User: The target is nitrate reductase from Cyanophyceae.

Target sequence: MSFSLGKQFQKASSEKTKQIKQWIYQALEIDDEISISLSQLQCTEPGCPPIETVINVMTNPVQQYKIHKSIAEIEYTDISLLKQNK

Starting minibinder: SMSEEQLEDLLPLAEFLERNKDQMSPEYVREIIETALRILERNEKYIDPDLRDMFEYIYEIFERVLREVN

Structure prediction before any mutation:
């Protein structure tokens, strides 16, 4: 079934993204009506900056967080530490 | 590399900023957009050609908002 569940065919990386967003809602106590954007800053060429993930929580004002890991490498503890450094 | 999911995740941010830029300081809006533009620019050469139109649409929104807050 692909109609209402096209989102379920969005791969394992999509599931990690959903998991990270759930951790953000829980750890940062964000209202579930608030949208979260998760984007990876990546470069594969020599001399490029380190990989980091940018989180935008769409409150007014937007809350922006940066984690120096790829999306795949992020764990719950990385998210819980954002609250401490807020 | 930038997947369709990651590109689609930036669209809500761009639209949110366009609707709500007047509720944040211009300097902060600029910082958020400059980060988003950096993400888009560094991934541009890795983007699937089929996603080029969406990439450009999102990029244009961010640039438009940036012009409006400068």
């Amino acid at each position: 079934m692909s109609f209402s569940l096209g989102k379920q065919f969005q791969k394992a990386s999509s599931e990690k993204t959903k998991q990270i967003k759930q951790w953000i809602y829980q750890a940062l106590e964000i209202d579930d009506e608030i949208s979260i954007s998760l984007s990876q800053l990546q470069c594969t060429e020599p001399g490029c900056p380190p990989i980091e993930t940018v989180i935008n929580v769409m409150t007014n004002p937007v809350q922006q967080y940066k984690i120096h890991k790829s999306i795949a490498e992020i764990e719950y503890t990385d998210i819980s530490l954002l609250k401490q450094n807020k | 590399s930038m997947s369709e999911e990651q590109l689609e995740d930036l669209l809500p941010l761009a639209e949110f900023l366009e609707r709500n830029k007047d509720q944040m300081s211009p300097e902060y809006v600029r910082e958020i957009i400059e980060t988003a533009l950096r993400i888009l620019e560094r991934n541009e050469k890795y983007i699937d050609p089929d996603l080029r139109d969406m990439f450009e649409y999102i990029y244009e929104i961010f640039e438009r908002v940036l012009r409006e807050v400068n």

Expert: All structures and binding changes discussed here are computed predictions, not measurements.

User: What does R38L do in the binder's second helix?

Expert: R38 sits close to another positive charge, the target's K66. The substitution is predicted to boost binding, and this mutant becomes the incumbent, the design to build on. Leucine rests against target L41, while binder F16 gains contact with target N60. Trading charge repulsion for a hydrophobic contact probably helps.

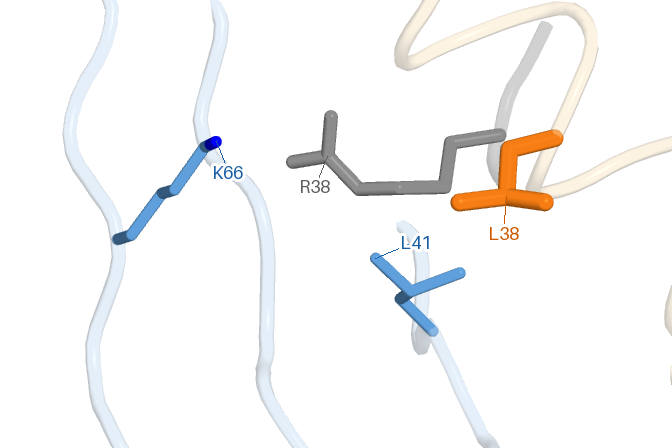
R38L is shown near target L41 and K66, with the old side chain gray, the new one orange and target residues blue. Throughout, dashed lines are the polar contacts of just the one model drawn; the discussion ignores those that don't recur across predictions.

User: In the first helix, N20 touches and hydrogen-bonds to target N60. What happens with N20L?

Expert: Predicted affinity falls sharply, so N20 stays. Leucine finds no stable partner, and binder F16 also loses target N60. The likely problem is that a hydrocarbon side chain cannot replace the amide's hydrogen bond.

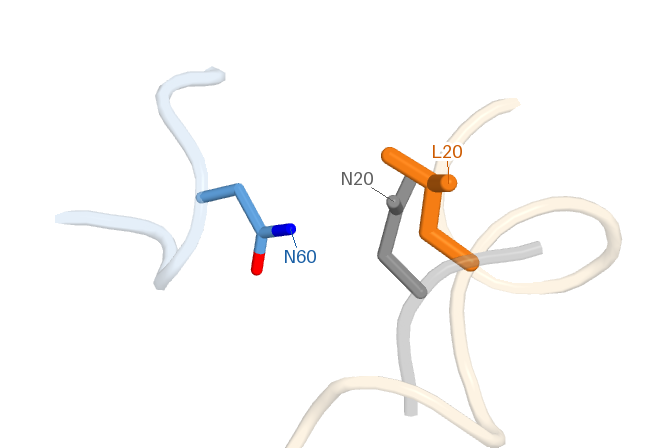
N20L is shown beside target N60.

User: M24, in the loop between those helices, lies against target P61 and V62. How does M24W fare?

Expert: It is predicted to diminish binding and is dropped. Tryptophan keeps both contacts and hydrogen-bonds to target N60, but binder F16 and N20 lose their hold on that residue. The bulky ring may displace its neighbors.

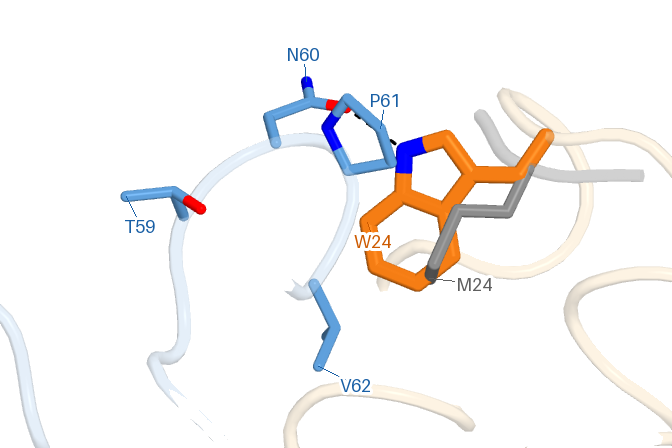
M24W appears with target T59, N60, P61 and V62.

User: What about Q6H/Y28F/R42V?

Expert: Q6, in the first helix, only grazes the target. In the second, Y28 touches target P61 and V62 and hydrogen-bonds to the V62 and Q64 backbone, while R42 bonds to the backbone of target Q42 and touches C43.

Predicted affinity falls, and the incumbent stands. H6 reaches target I71 and V42 meets target L41 and C43, but F28 keeps only target V62. Binder K45 gains a salt bridge to target E45, while binder N20 loses target N60. Lost hydrogen bonds may outweigh the gains, though no single substitution can be blamed.

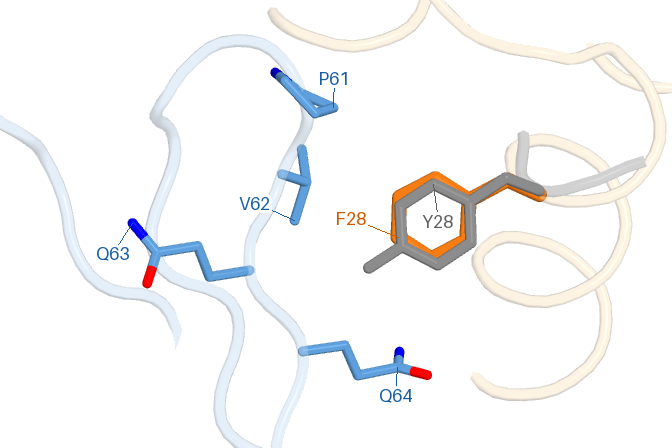
Y28F is shown against target P61, V62, Q63 and Q64.

User: Back at the loop methionine that touches target P61 and V62, what does M24Q do?

Expert: Predicted affinity rises, making this the incumbent. Glutamine stays against target P61 and hydrogen-bonds to N60 and the V62 backbone, although binder Q23 gives up its own bond to N60. Unlike tryptophan, it leaves binder N20 engaged. A slender polar side chain seems to suit this target loop.

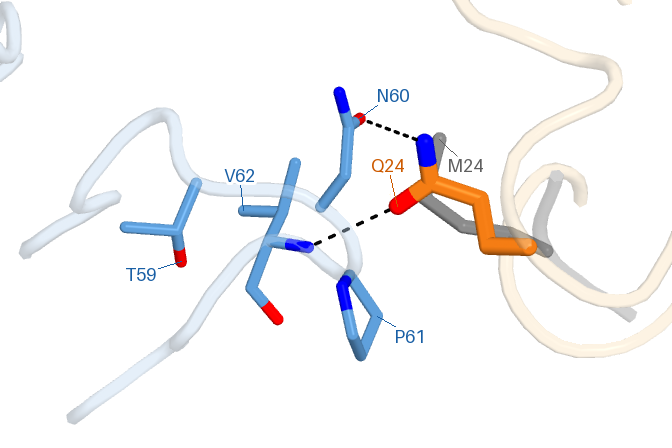
M24Q is drawn with target T59, N60, P61 and V62.

User: Q24T/I39T/R42Y replaces that glutamine, along with I39, which touches target S39, L41 and V54, and R42, which engages target Q42. What follows?

Expert: This mutant is predicted to diminish binding and is set aside. T24 retains target P61 and the V62 backbone bond but loses N60. On the second helix, T39 hardly reaches the target, and Y42 lies against target L41 and C43 without arginine's backbone bond. The threonines may be too short, but their effects are not isolated.

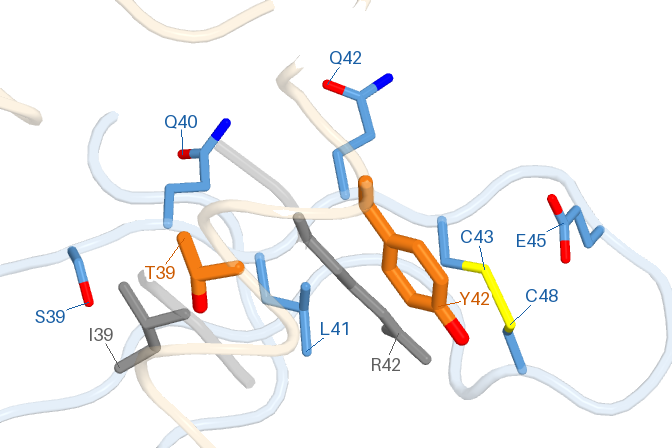
R42Y and I39T appear with target residues including S39, L41, Q42 and C43.

User: And Q6E/P12F/N43Q?

Expert: Q6 skims target S39, Q40 and I71, P12 in the first helix touches target M58, and N43 in the second bonds to the backbone of target Q40. Together the substitutions are predicted to boost binding, and all three enter the incumbent.

E6 meets target S39 and bonds to the Q40 backbone, F12 keeps target M58, and Q43 makes little contact. Binder R42 gains target C43, while binder D9 loses a backbone bond to target S37 and binder F16 loses target N60. The new anchor at position 6 could help, as could replacing a helix-straining proline with a larger hydrophobic residue, but the credit cannot be divided.

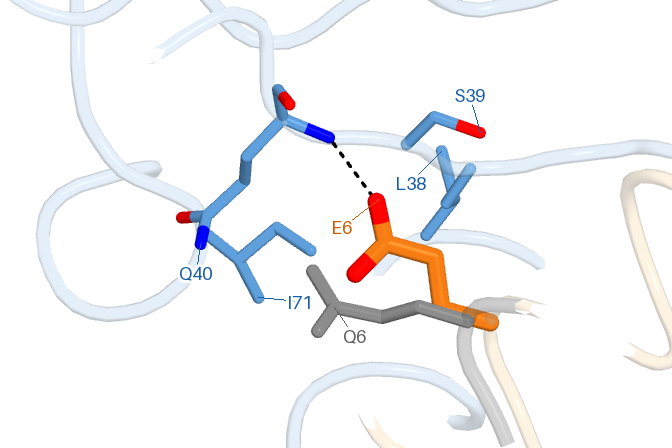
Q6E is shown with target L38, S39, Q40 and I71.

User: E18 and D22 in the first helix have no lasting target contacts, and binder L38 touches target L41. How does E18K/D22P/L38R compare?

Expert: Predicted affinity falls, so none is kept. K18 remains unengaged, P22 brushes target N60, and R38 still reaches target L41, but binder N20 loses N60. Proline may distort the end of the helix, and restoring arginine may undo the earlier gain.

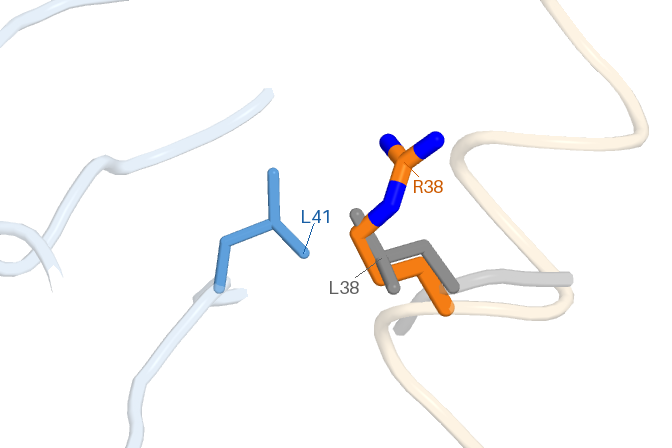
L38R is drawn beside target L41.

User: What is the result of D9I/L13I/Q23F, all in the first helix?

Expert: D9 forms a salt bridge with target K21, touches S37 and bonds to the target's L38 backbone. L13 lies against target N56 and M58, and Q23 against target N60. Predicted affinity falls steeply, and the incumbent remains. The mutant cannot be placed reliably on the target, so its contacts are unknown. Isoleucine cannot reproduce aspartate's polar interactions, which is one plausible cause.

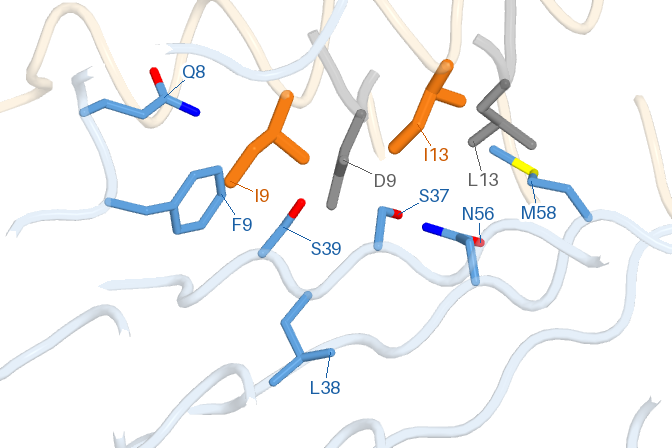
D9I and L13I appear with target residues including S37, L38, N56 and M58.

User: Binder I39 now touches target S39, Q40, L41 and V54. Does I39V matter?

Expert: Predicted binding is essentially unchanged, and isoleucine stays. Valine loses target V54 but keeps the others, while binder L10 picks up target S39. A slightly smaller hydrophobic residue appears sufficient.

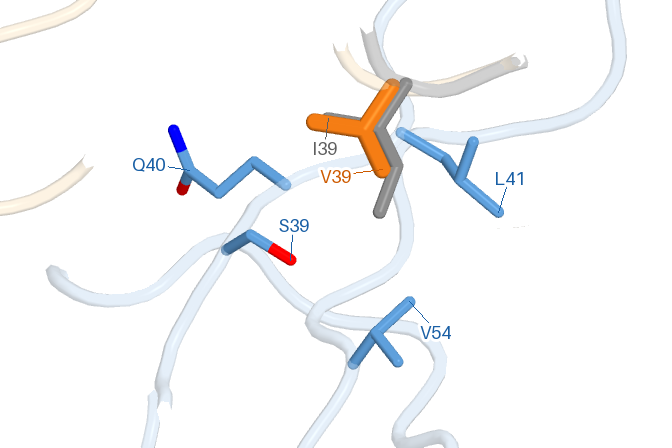
I39V is shown among target S39, Q40, L41 and V54.

User: F16L/Q23L/I39Q changes the same isoleucine, plus F16, which covers target M58, T59 and V62, and Q23, beside target N60. What happens?

Expert: The combination is predicted to diminish binding greatly and is discarded. No trustworthy bound arrangement emerges to explain why. Shrinking the aromatic residue and placing an amide near target L41 and V54 might weaken two hydrophobic patches at once.

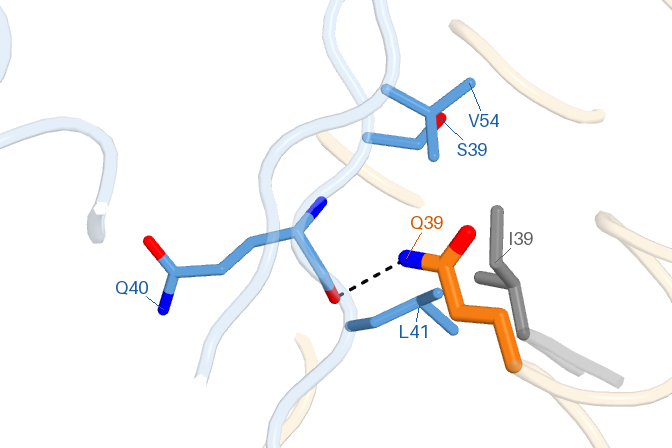
I39Q is drawn with target S39, Q40, L41 and V54.

User: How about E5L/E6D/D9N, early in the first helix?

Expert: E5 touches target S14 and T17, E6 engages target S39 and Q40, and D9 holds target K21, S37 and L38. There is a large fall in predicted affinity, so the incumbent is retained. L5 and N9 make only glancing contacts, and D6 has no steady partner. Shortening position 6 and neutralizing position 9 probably loosen this end of the helix, though the leucine may contribute too.

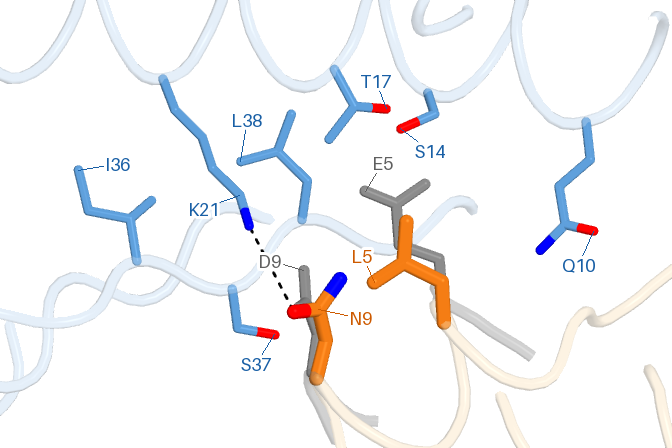
D9N and E5L appear with target residues including S14, T17, K21 and S37.

User: Q23 touches target N60, Y28 bonds to the backbone of target V62 and Q64, and I32 in the second helix touches V62. What does Q23K/Y28T/I32V do?

Expert: Predicted affinity holds about level, and the mutant is not adopted. K23 and V32 preserve their positions' contacts, while T28 only skims target V62. The tyrosine's hydrogen bonds appear dispensable in this setting.

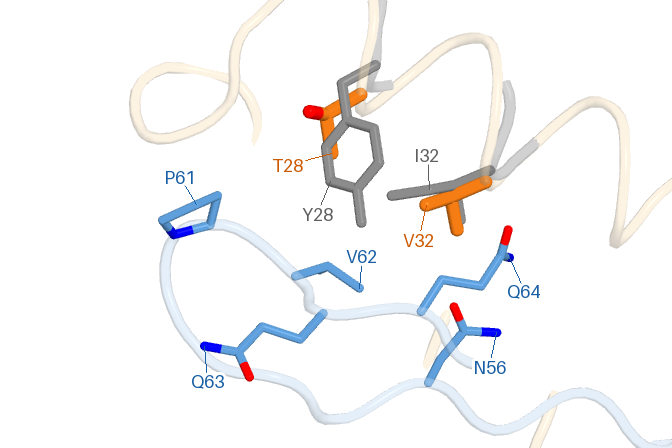
Y28T and I32V are shown near target N56, P61, V62, Q63 and Q64.

User: What if that tyrosine alone is replaced, with Y28I?

Expert: No real change in binding is predicted, so Y28 remains. Isoleucine touches target P61 and makes neither backbone bond. Binder F12 gains target S35, and binder Q23 takes over from N20 in hydrogen-bonding to target N60. These shifts may compensate, or the tyrosine may simply contribute little.

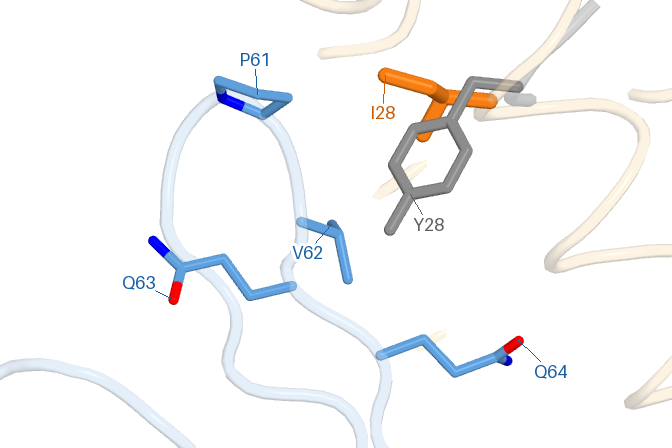
Y28I is drawn against target P61, V62, Q63 and Q64.

User: And Y28N, at the same site beside target P61, V62 and Q64?

Expert: Predicted affinity is again similar, leaving the incumbent in place. Asparagine bonds to the backbone of target V62, and binder Q23 gains a bond to target N60. Such tolerance suggests that Y28F alone may not explain the earlier result for Q6H/Y28F/R42V.

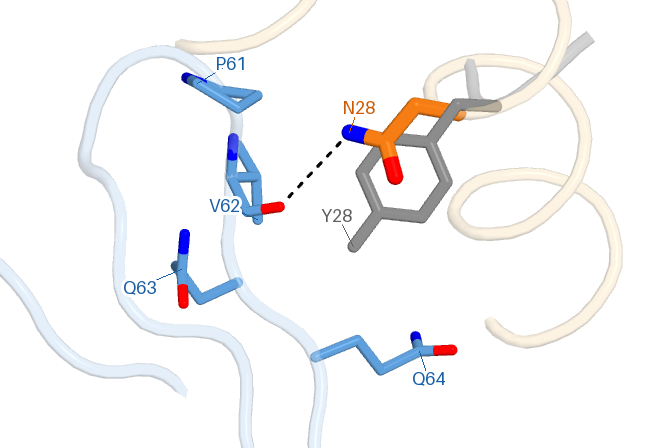
Y28N appears with target P61, V62, Q63 and Q64.

User: L10 in the first helix grazes target S37 and S39, N20 bonds to target N60, and Y46 in the second helix bonds to target T44. How does L10S/N20S/Y46H fare?

Expert: It is predicted to diminish binding and is not carried forward. S10 remains marginal, S20 scarcely reaches target N60, and H46 has no stable contact. New hydrogen bonds from binder Q23 and R42 apparently do not compensate. Losing the N20 bond would fit the N20L result, although this mutant does not isolate it.

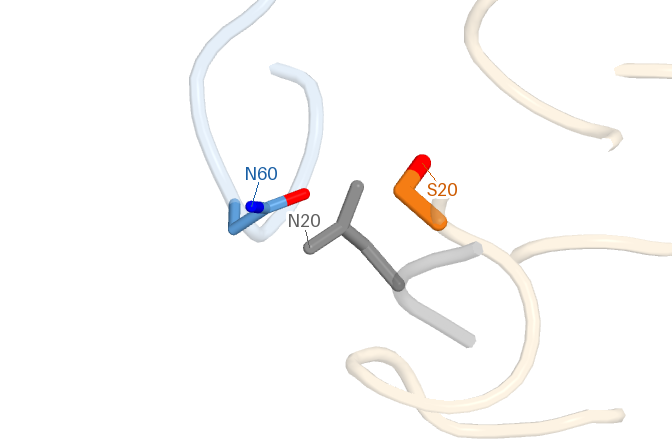
N20S is shown next to target N60.

User: E5 rests on target S14 and T17, Q23 touches target N60, and Y46 bonds to target T44. What comes of E5R/Q23F/Y46M?

Expert: Predicted binding stays about the same, and so the incumbent is kept. R5 touches target T17 and bonds to the target's L38 backbone, F23 keeps target N60, and M46 is disengaged. Binder D9 regains its backbone bond to target S37. Unless opposing effects cancel, these positions are permissive, which points toward D9I or L13I as the trouble in D9I/L13I/Q23F.

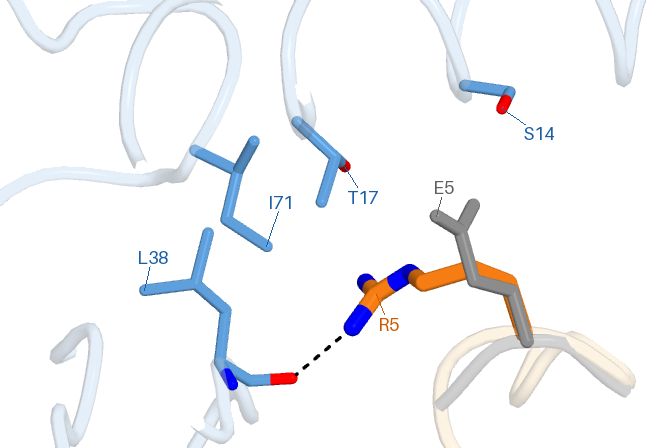
E5R is drawn with target S14, T17, L38 and I71.

User: Which design is best overall, and what does this target want from a binder?

Expert: The best carries Q6E/P12F/M24Q/R38L/N43Q. It is predicted to bind far better than the start, with a confidently modelled interface.

Final sequence: SMSEEELEDLLFLAEFLERNKDQQSPEYVREIIETALLILERQEKYIDPDLRDMFEYIYEIFERVLREVN

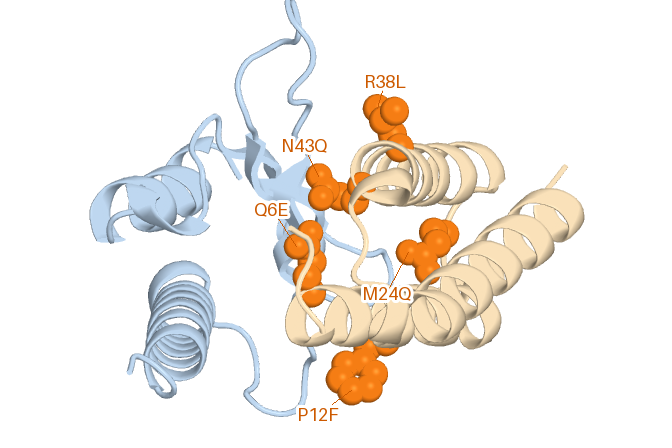
The whole complex shows the target in pale blue and the binder in pale orange, with side chains that differ from the start as orange spheres.

The predictions favor a hydrophobic center flanked by polar anchors. Binder F12, L13 and F16 gather around target M58, while binder L38 and I39 cover target L41. Leucine is preferred to arginine at position 38, near target K66, and valine is tolerated at 39.

On one flank, they favor amides at binder positions 20 and 24, hydrogen-bonding to the target loop from N60 to V62. On the other, they favor binder D9 paired with target K21 and binder E6 reaching the backbone of target Q40, though that evidence comes from combined substitutions. Binder positions 5, 23, 28, 32 and 46 appear more forgiving.

The predictions argue against leucine at 20 and tryptophan at 24. Less directly, they disfavor removing the charge at 9, shortening 6 or 20, putting proline at 22, and making 39 polar.